# Minibinder against a Xanthocytophaga DinB-family protein: what each substitution did at the interface

Target, a DinB family protein from Xanthocytophaga (possibly one domain of it): MQLQSLVQQLETIYNGEPWYGDSVLQKVNVITTKDAYYKVGPEVHCIAEIVAHMTIWRNALIQWLKGNDEYNVKFDSEEEWPPFRDVKGIGWESLKANLAQSQEDIIALLKNQPDTLLTKRMGPKQYTLKFLLEGIIEHDVYHLGQIGLLVRLAKMSIV
Starting binder, a 63-residue minibinder: NRELMIELLKEFDKWDFPGPSGDRELLKRLVDIVDNDGITDVNLSELLAEFRESRRRRRRRRR

A model of the two together, with the target as the first chain:
Amino acid sequence: MQLQSLVQQLETIYNGEPWYGDSVLQKVNVITTKDAYYKVGPEVHCIAEIVAHMTIWRNALIQWLKGNDEYNVKFDSEEEWPPFRDVKGIGWESLKANLAQSQEDIIALLKNQPDTLLTKRMGPKQYTLKFLLEGIIEHDVYHLGQIGLLVRLAKMSIV
Amino acid sequence: NRELMIELLKEFDKWDFPGPSGDRELLKRLVDIVDNDGITDVNLSELLAEFRESRRRRRRRRR
């Protein structure tokens, strides 16, 4: 079943054992608050901002799956990338918990759904579920790369 | 390789959502290098060049 295969891919990258590296959960569970808020520079997002961003896009998909086609996230805005001050105010443990909740909610909404759901268009841009789900999976992979690089840079800055 | 890692991170902040780019294998290679202790100036330079080329291809496909 193509939909359940994509759901399994999303599960694997979040809390499974991807062959190319650590899962999302494995990475965030060993990252300290200090490292999560480490800013390399003003034009580079920190780990906490990335986790907030991952949650924002998962929540958008959740809204669209629930039928709220008017829900929108404006690209290159504070809706997509909350200001650092706001992310810091939420707190690292809350950011991790929010991501975990958004992942669970997506899986629950897609569980046992038929493959015909993949062609359903949703949201203001009327993207298919297949396009959105493949996009989240791919963006999780690149966020894992970002997080890994940022951890390395944060550890270098202590020395 | 600090400067090269920062350049890669700047390249990532230029990635657009939603939807797949078709570059999943390049992204897995990045994660493999970062997580499995393959970070060298050569590997980072090659990755940076590949990500910049991939972004140029994605922009052309969207036009």
């Amino acid at each position: 079943m193509q939909l359940q295969s994509l759901v399994q891919q999303l599960e694997t990258i979040y809390n499974g054992e991807p062959w190319y590296g650590d899962s999302v959960l494995q990475k965030v569970n060993v990252i300290t608050t200090k490292d999560a808020y480490y800013k390399v520079g003003p034009e580079v997002h920190c780990i906490a901002e990335i986790v907030a961003h991952m949650t924002i896009w998962r929540n958008a998909l959740i809204q669209w799956l629930k039928g709220n086609d008017e829900y929108n996230v404006k690209f290159d805005s504070e809706e997509e990338w909350p200001p650092f001050r706001d992310v810091k105010g939420i707190g690292w443990e809350s950011l991790k918990a929010n991501l975990a909740q958004s992942q669970e909610d997506i899986i629950a909404l897609l569980k046992n759904q038929p493959d015909t759901l993949l062609t359903k268009r949703m949201g203001p841009k009327q993207y298919t579920l297949k396009f959105l789900l493949e996009g989240i999976i791919e963006h999780d992979v690149y966020h894992l790369g970002q997080i890994g690089l940022l951890v390395r840079l944060a550890k270098m800055s202590i020395v | 390789n600090r400067e090269l890692m920062i350049e890669l991170l700047k390249e990532f902040d230029k990635w657009d959502f939603p939807g797949p780019s078709g570059d999943r294998e390049l992204l897995k290679r990045l994660v493999d290098i970062v997580d499995n202790d393959g970070i060298t100036d050569v590997n980072l330079s090659e990755l940076l060049a590949e990500f910049r080329e991939s972004r140029r291809r994605r922009r052309r496909r969207r036009r």

Every structure and every effect on binding discussed here was computed, not measured in a lab.

The site on the target is mostly helical. One long stretch, from F131 to M156, offers a greasy strip (L149, L150, L153, M156) at one end and a more mixed patch (E134, E138, H139, Y142) at the other. Loops frame it: W19 to D22 on one side, V40 to H45 on another, with F75 nearby.

In the starting pose, the binder's helix 1 laid M5, L8 and L9 along the greasy strip. Its loop put F17, P18 and P20 near W57, F75 and F131, and its helix 2 set V31 and V34 against Y20, V141, L144, G148 and L149. Each candidate below changed the current lead, and replaced it only if it was predicted to bind better.

## Helix 1's greasy face and the outer side of helix 2

The first candidate carried M5H/V31E, and the modelled interaction got far weaker. M5 had rested against the target's L149, L153 and M156, but H5 kept only L153. V31 had sat against Y20, V141 and L144. E31 gave those up for G21 and a salt bridge with the target's K27, close to the like-charged D22. Putting polar or charged groups where greasy ones had been is the likely problem, though the pair can't be separated.

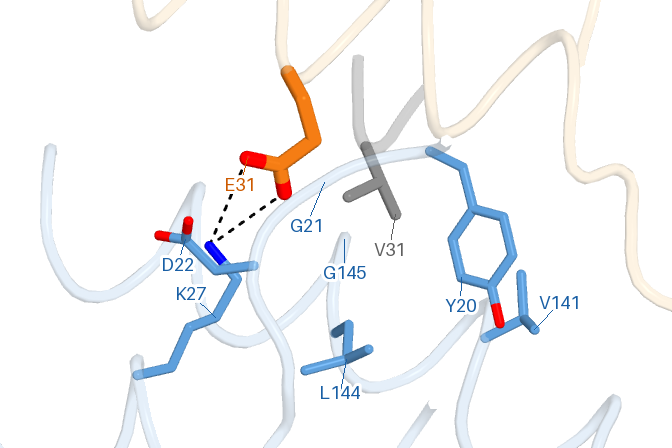
V31E, with the old side chain in gray, the new one in orange, and target residues including Y20, D22, K27, V141 and L144 in blue. Dashes in these pictures mark polar contacts in a single prediction; the text counts only contacts that most of the models share.

Next came M5I/L8F/F17A, which made the modelled interaction weaker. I5 and F8 kept the target contacts of the residues they replaced. A17 did not: F17's side chain had reached W57, G135, I136 and H139, and only a backbone H-bond to H139 remained. The lost bulk at 17 is a reasonable suspect, but the other two substitutions aren't cleared.

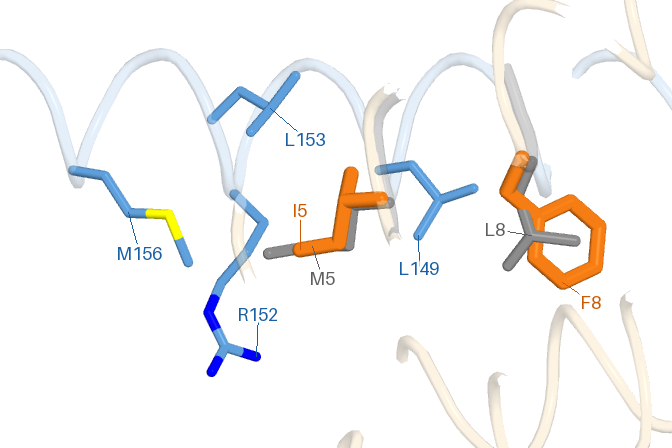
M5I and L8F beside target residues L149, R152, L153 and M156.

D35E, tried alone on the same starting design, left the predicted binding about where it was, so it was not carried forward. D35 made a salt bridge with the target's K27, an H-bond to the backbone of D22, and contact with G21. E35 kept the salt bridge and lost the other two. Keeping the negative charge opposite K27 may be why so little changed.

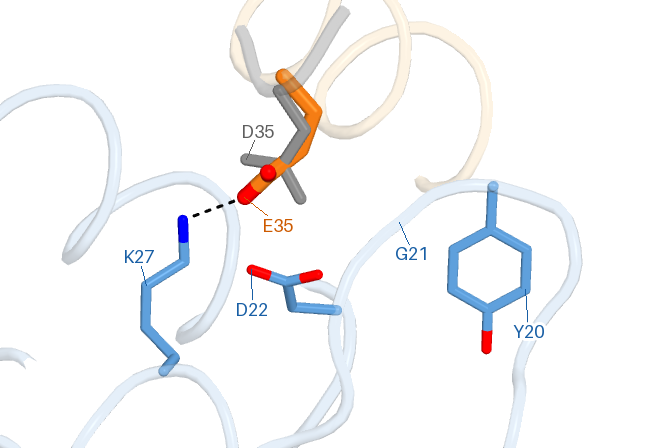
D35E beside target residues Y20, G21, D22 and K27.

One helical turn earlier, K28W also gave a modelled interaction on a par with the lead, which stayed as it was. Both K28 and W28 lay against the target's W19 and Y20. The larger aromatic surface brought no new partner, and a few contacts elsewhere, such as the backbone H-bonds from G22 and D23 to E138, disappeared.

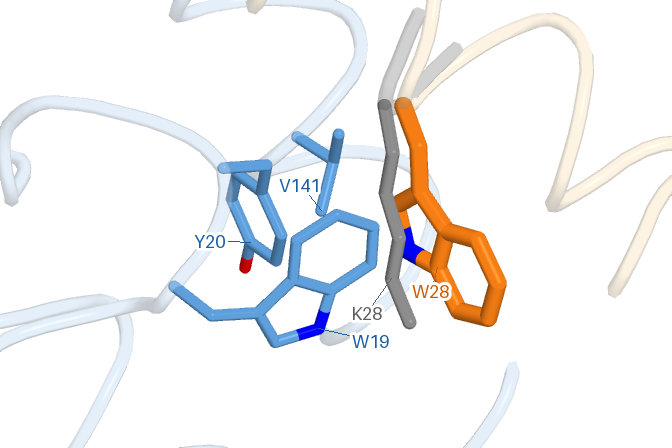
K28W beside target residues W19, Y20 and V141.

## The F17 to S21 loop and the D35 end of helix 2

For the candidate with F17L/P20E, the computed interaction was weaker. L17 touched only H139, where F17 had also reached W57, G135 and I136. P20 had been in good contact with F131 and E134, while E20 made only faint contact with F131 and E138. A negative side chain beside the acidic E138 is a poor match, but the shrinkage at 17 may matter as much.

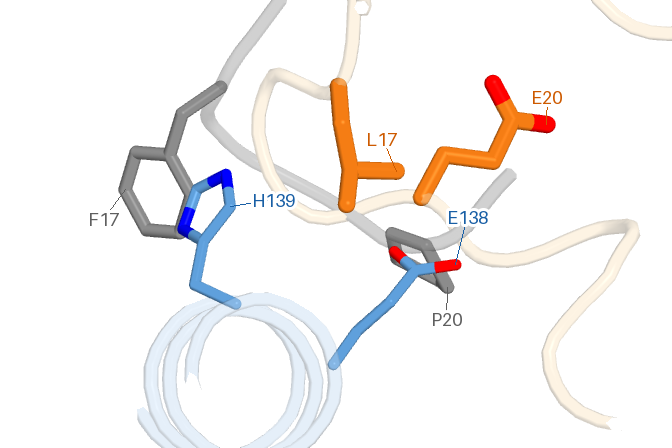
F17L and P20E near target residues E138 and H139, with the old binder laid onto the new pose.

M5N/D32M/D35Y, again made from the starting design, got a far weaker modelled interaction. N5 lost M156. M32 lost the backbone-to-backbone H-bond that D32 had shared with Y20. Y35 kept G21 but not the salt bridge with the target's K27 or the H-bond to D22's backbone. Tyrosine has no charge to offer K27, which probably hurt, but three changes at once leave the blame shared.

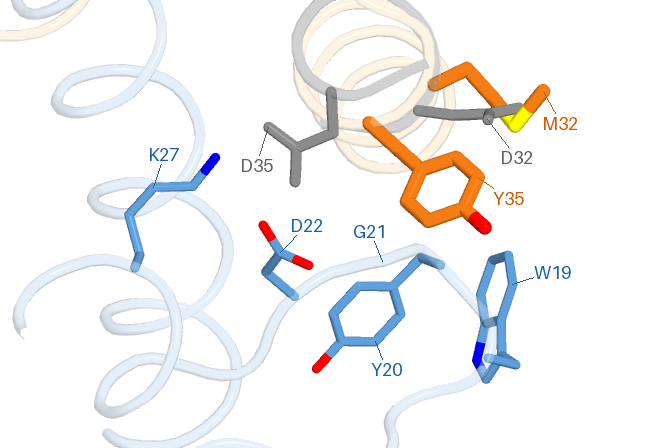
D32M and D35Y beside target residues W19, Y20, G21, D22 and K27.

With D13R/S21P the predicted strength was about the same, and the lead was unchanged. D13 had held H45 by H-bonds to its side chain and backbone, whereas R13 made only slight contact with E43 and Y142. P21 gave up S21's H-bonds to E138 but lay against E138 and H139. Meanwhile the binder's R24 gained a salt bridge with E138, which may have offset some of the losses.

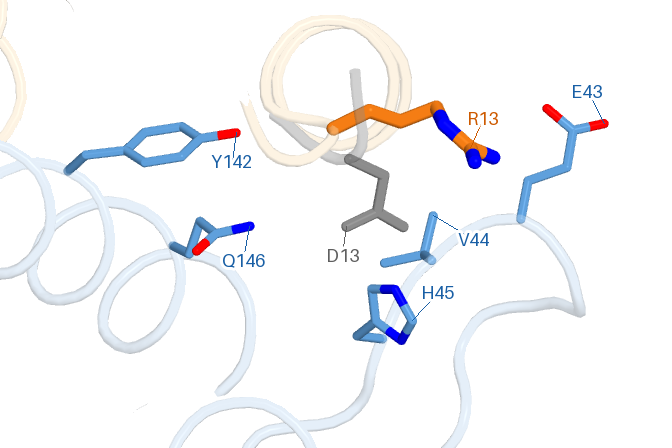
D13R beside target residues E43, V44, H45, Y142 and Q146.

D35N, a single substitution, weakened the modelled interaction. N35 stayed near G21 and made H-bonds to the target's K27 and to the backbone of Y20, but the salt bridge with K27 was gone. Asparagine is close to aspartate in size and lacks its charge, so the missing charge is the likeliest reason. D32's backbone H-bond with Y20 was also lost.

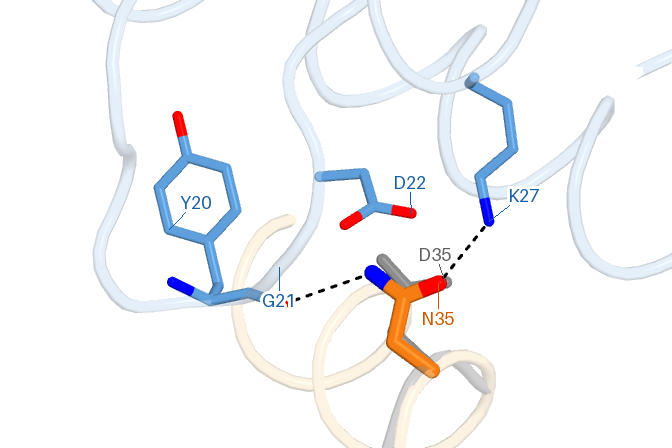
D35N beside target residues Y20, G21, D22 and K27.

## Helix 1, from M5 to D13

M5F, also tested alone, came out with a weaker computed interaction. The contacts at position 5 don't show why: F5 kept L149, L153 and M156 and added R152. The losses were nearby, where I6 no longer touched L153 and D16 dropped a backbone H-bond to H139. The bulkier ring may have disturbed its neighbors.

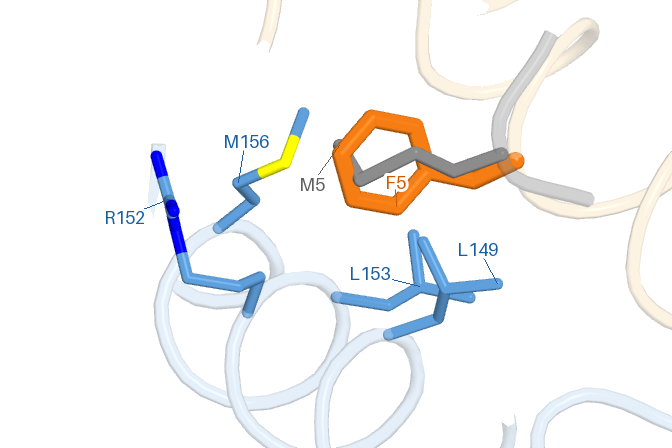
M5F beside target residues L149, R152, L153 and M156.

K10A removed a salt bridge with the target's E43, yet the predicted binding barely moved, and the lead stayed put. A10 had no lasting contact with the target, and D13 lost part of its hold on H45. The model apparently gave that salt bridge little weight.

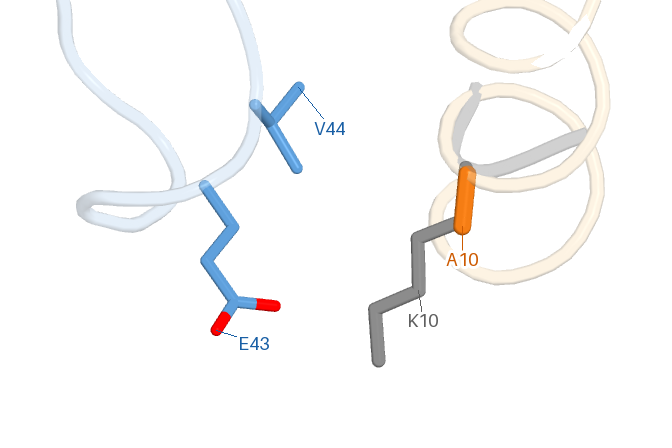
K10A beside target residues E43 and V44.

K10H/D23K likewise left the modelled interaction roughly level with the lead, and was not kept. H10 made only slight contact with V44 in place of the salt bridge with E43. K23 kept the backbone H-bond to E138, as expected for a bond that doesn't use the side chain. D13 lost its contacts with H45 altogether, again at no clear cost.

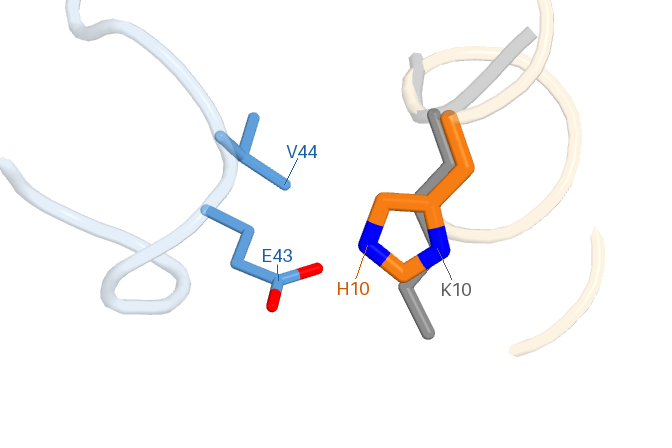
K10H beside target residues E43 and V44.

The candidate with I6Y/L27P/N36T had a weaker predicted interaction. Y6 kept V40 but traded L153 for G41 and V44. P27 held V141 and Y142 and lost E138, and T36 lost a faint touch on Y20. Proline generally fits poorly inside a helix, so L27P may have contributed, though nothing here isolates it.

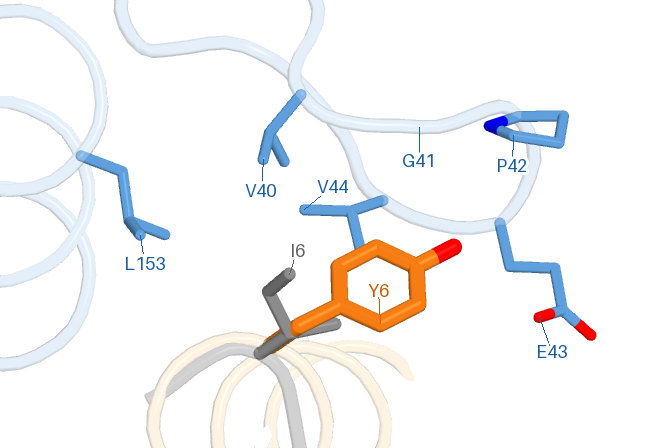
I6Y beside target residues including V40, G41, V44 and L153.

## Position 28, then the core of helix 1

K28E, alone on the starting design, made the modelled interaction stronger and became the current lead. The contacts don't explain it. E28 lay against W19 and Y20 just as K28 had, and two contacts elsewhere were lost: F17 with G135, and R24's H-bond to the backbone of E134. Since K28W also kept W19 and Y20 without any gain, contact with those two rings can't be the whole story.

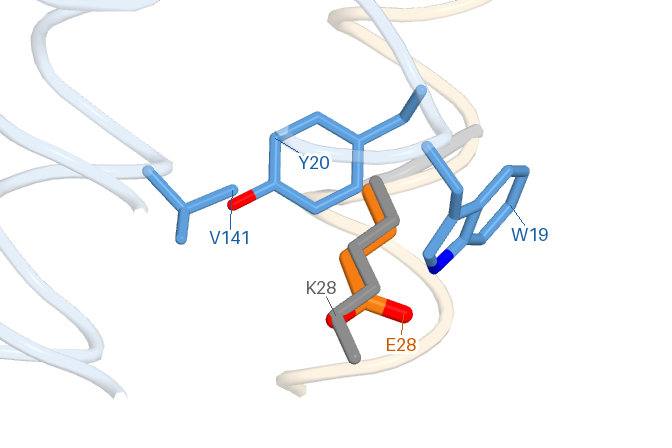
K28E beside target residues W19, Y20 and V141.

Built on that new lead, M5N/F12W/L27M had a far weaker computed interaction. W12 actually gained contacts, adding G145 and L149 to Y142 and Q146. M27 lost E138, and N5 lost M156. R2 and I6 also let go of L153. A polar asparagine at the greasy end of the site is a plausible cause, but the trio was never split.

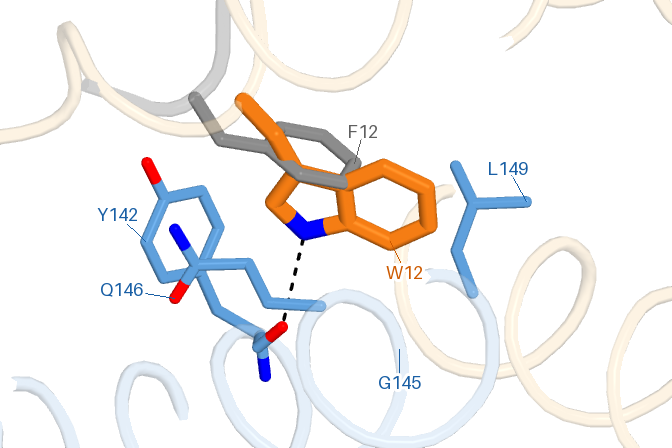
F12W beside target residues Y142, G145, Q146 and L149.

L8R/F12L gave another far weaker modelled interaction, so the lead with E28 stood. L8 had rested on L149, while R8 found no stable partner on the target. L12 kept Y142 and lost Q146. A charged side chain replacing a greasy one next to L149 is the more obvious mismatch, though F12L may have added to it.

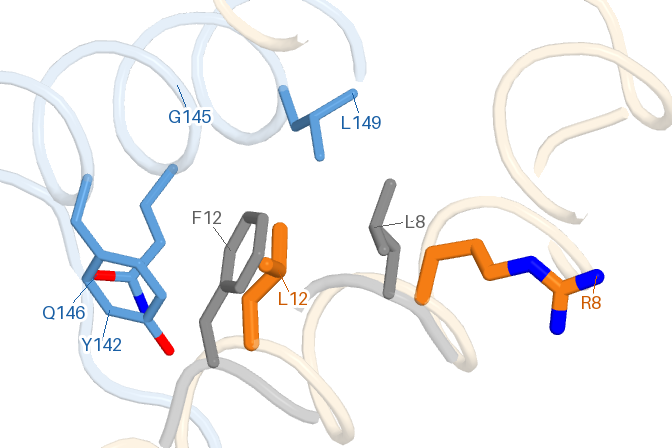
L8R and F12L beside target residues Y142, G145, Q146 and L149.

## The loop, position 12 and the inner face of helix 2

G19V/R24Q/V34I weakened the predicted interaction. V19 settled against F131, and I34 added G145 to the G148 and L149 contacts of V34. Q24, however, lost R24's H-bond to the target's Q9 and its backbone H-bond to E138, leaving only loose contacts. That loss may have outweighed the small gains, but the three changes came as a set.

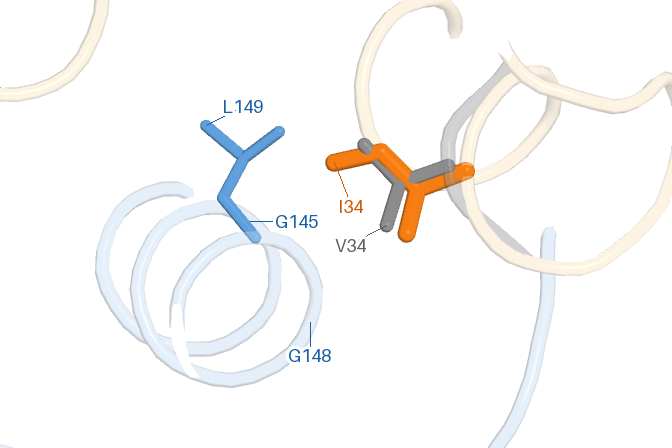
V34I beside target residues G145, G148 and L149.

With F12M/F17M the modelled interaction got stronger, and both substitutions were carried forward. M12 kept everything F12 had: Y142, Q146 and the backbone H-bond to Y142. In the lead of that moment, F17 was making only a backbone H-bond to H139, while M17 lay against W57 and H139. Methionine is greasy and flexible, which may suit both spots, but the gain belongs to the pair.

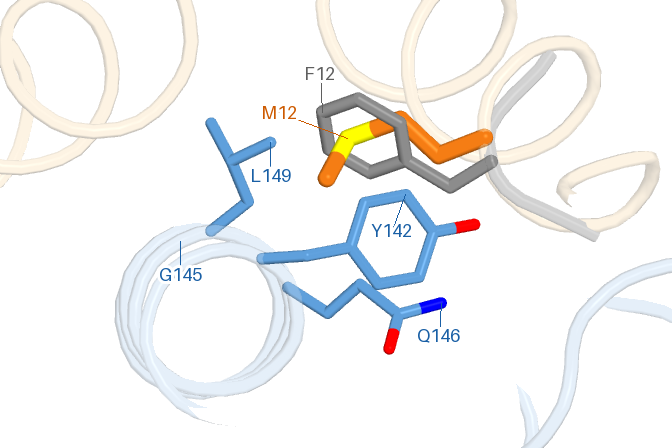
F12M beside target residues Y142, G145, Q146 and L149.

G19Y/L27K/D32Y, added to that lead, made the computed interaction stronger again and replaced it. G19 had made only light contacts, whereas Y19 lay against F75, Y127, F131 and L132. K27 of the binder kept E138, V141 and Y142 and added a salt bridge with E138. Y32 stayed on Y20. An aromatic ring among aromatic neighbors and a positive charge beside E138 both make chemical sense, but their shares are unknown.

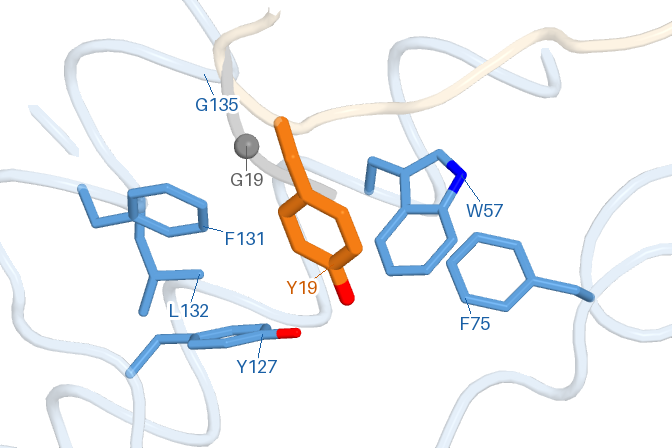
G19Y beside target residues W57, F75, Y127, F131, L132 and G135.

That last candidate was the best overall, with a predicted interaction far stronger than the starting design's. It differs from the start by F12M, F17M, G19Y, L27K, K28E and D32Y.

Final binder: NRELMIELLKEMDKWDMPYPSGDRELKERLVYIVDNDGITDVNLSELLAEFRESRRRRRRRRR

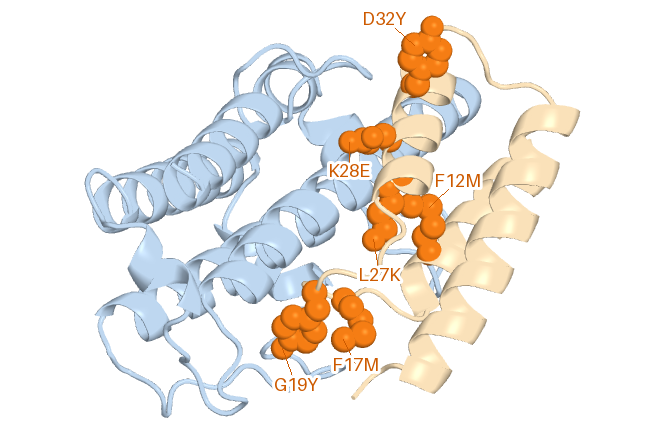
The whole final complex, with the target in pale blue, the binder in pale orange, and the side chains that differ from the start as orange spheres.

## What this target wants from a binder

The predictions favor a greasy helix 1 along L149, L153 and M156. Methionine at 5 was never improved on: phenylalanine alone was weaker, and isoleucine, histidine and asparagine appeared only in weaker combinations. Leucine at 8 looks worth keeping, and arginine there is best avoided, though it was tested only alongside F12L. At 12, methionine was part of a gain, while tryptophan and leucine were seen only in losing sets.

In the loop, the model favors a large aromatic at 19, facing F75, Y127 and F131, and a proline rather than an acid at 20. Methionine at 17 came with a gain, but it was not among the main contacts of the final pose, so its role is unsettled.

On helix 2, the clearest lesson is a negative charge at 35 for the target's K27: glutamate held level, and asparagine alone was weaker. Glutamate at 28 helped by itself, for reasons the contacts don't show. Lysine at 27, facing E138, and tyrosine at 32, on Y20, arrived together with Y19, so each is promising but unproven. Position 31 seems to want a greasy side chain, and arginine at 24 looks worth keeping for Q9 and E138, both judged from combined changes.

Positions 10 and 13 look forgiving. Losing the salt bridge with E43 or the hold on H45 cost little in the model, so these are better places for variation than the greasy strip.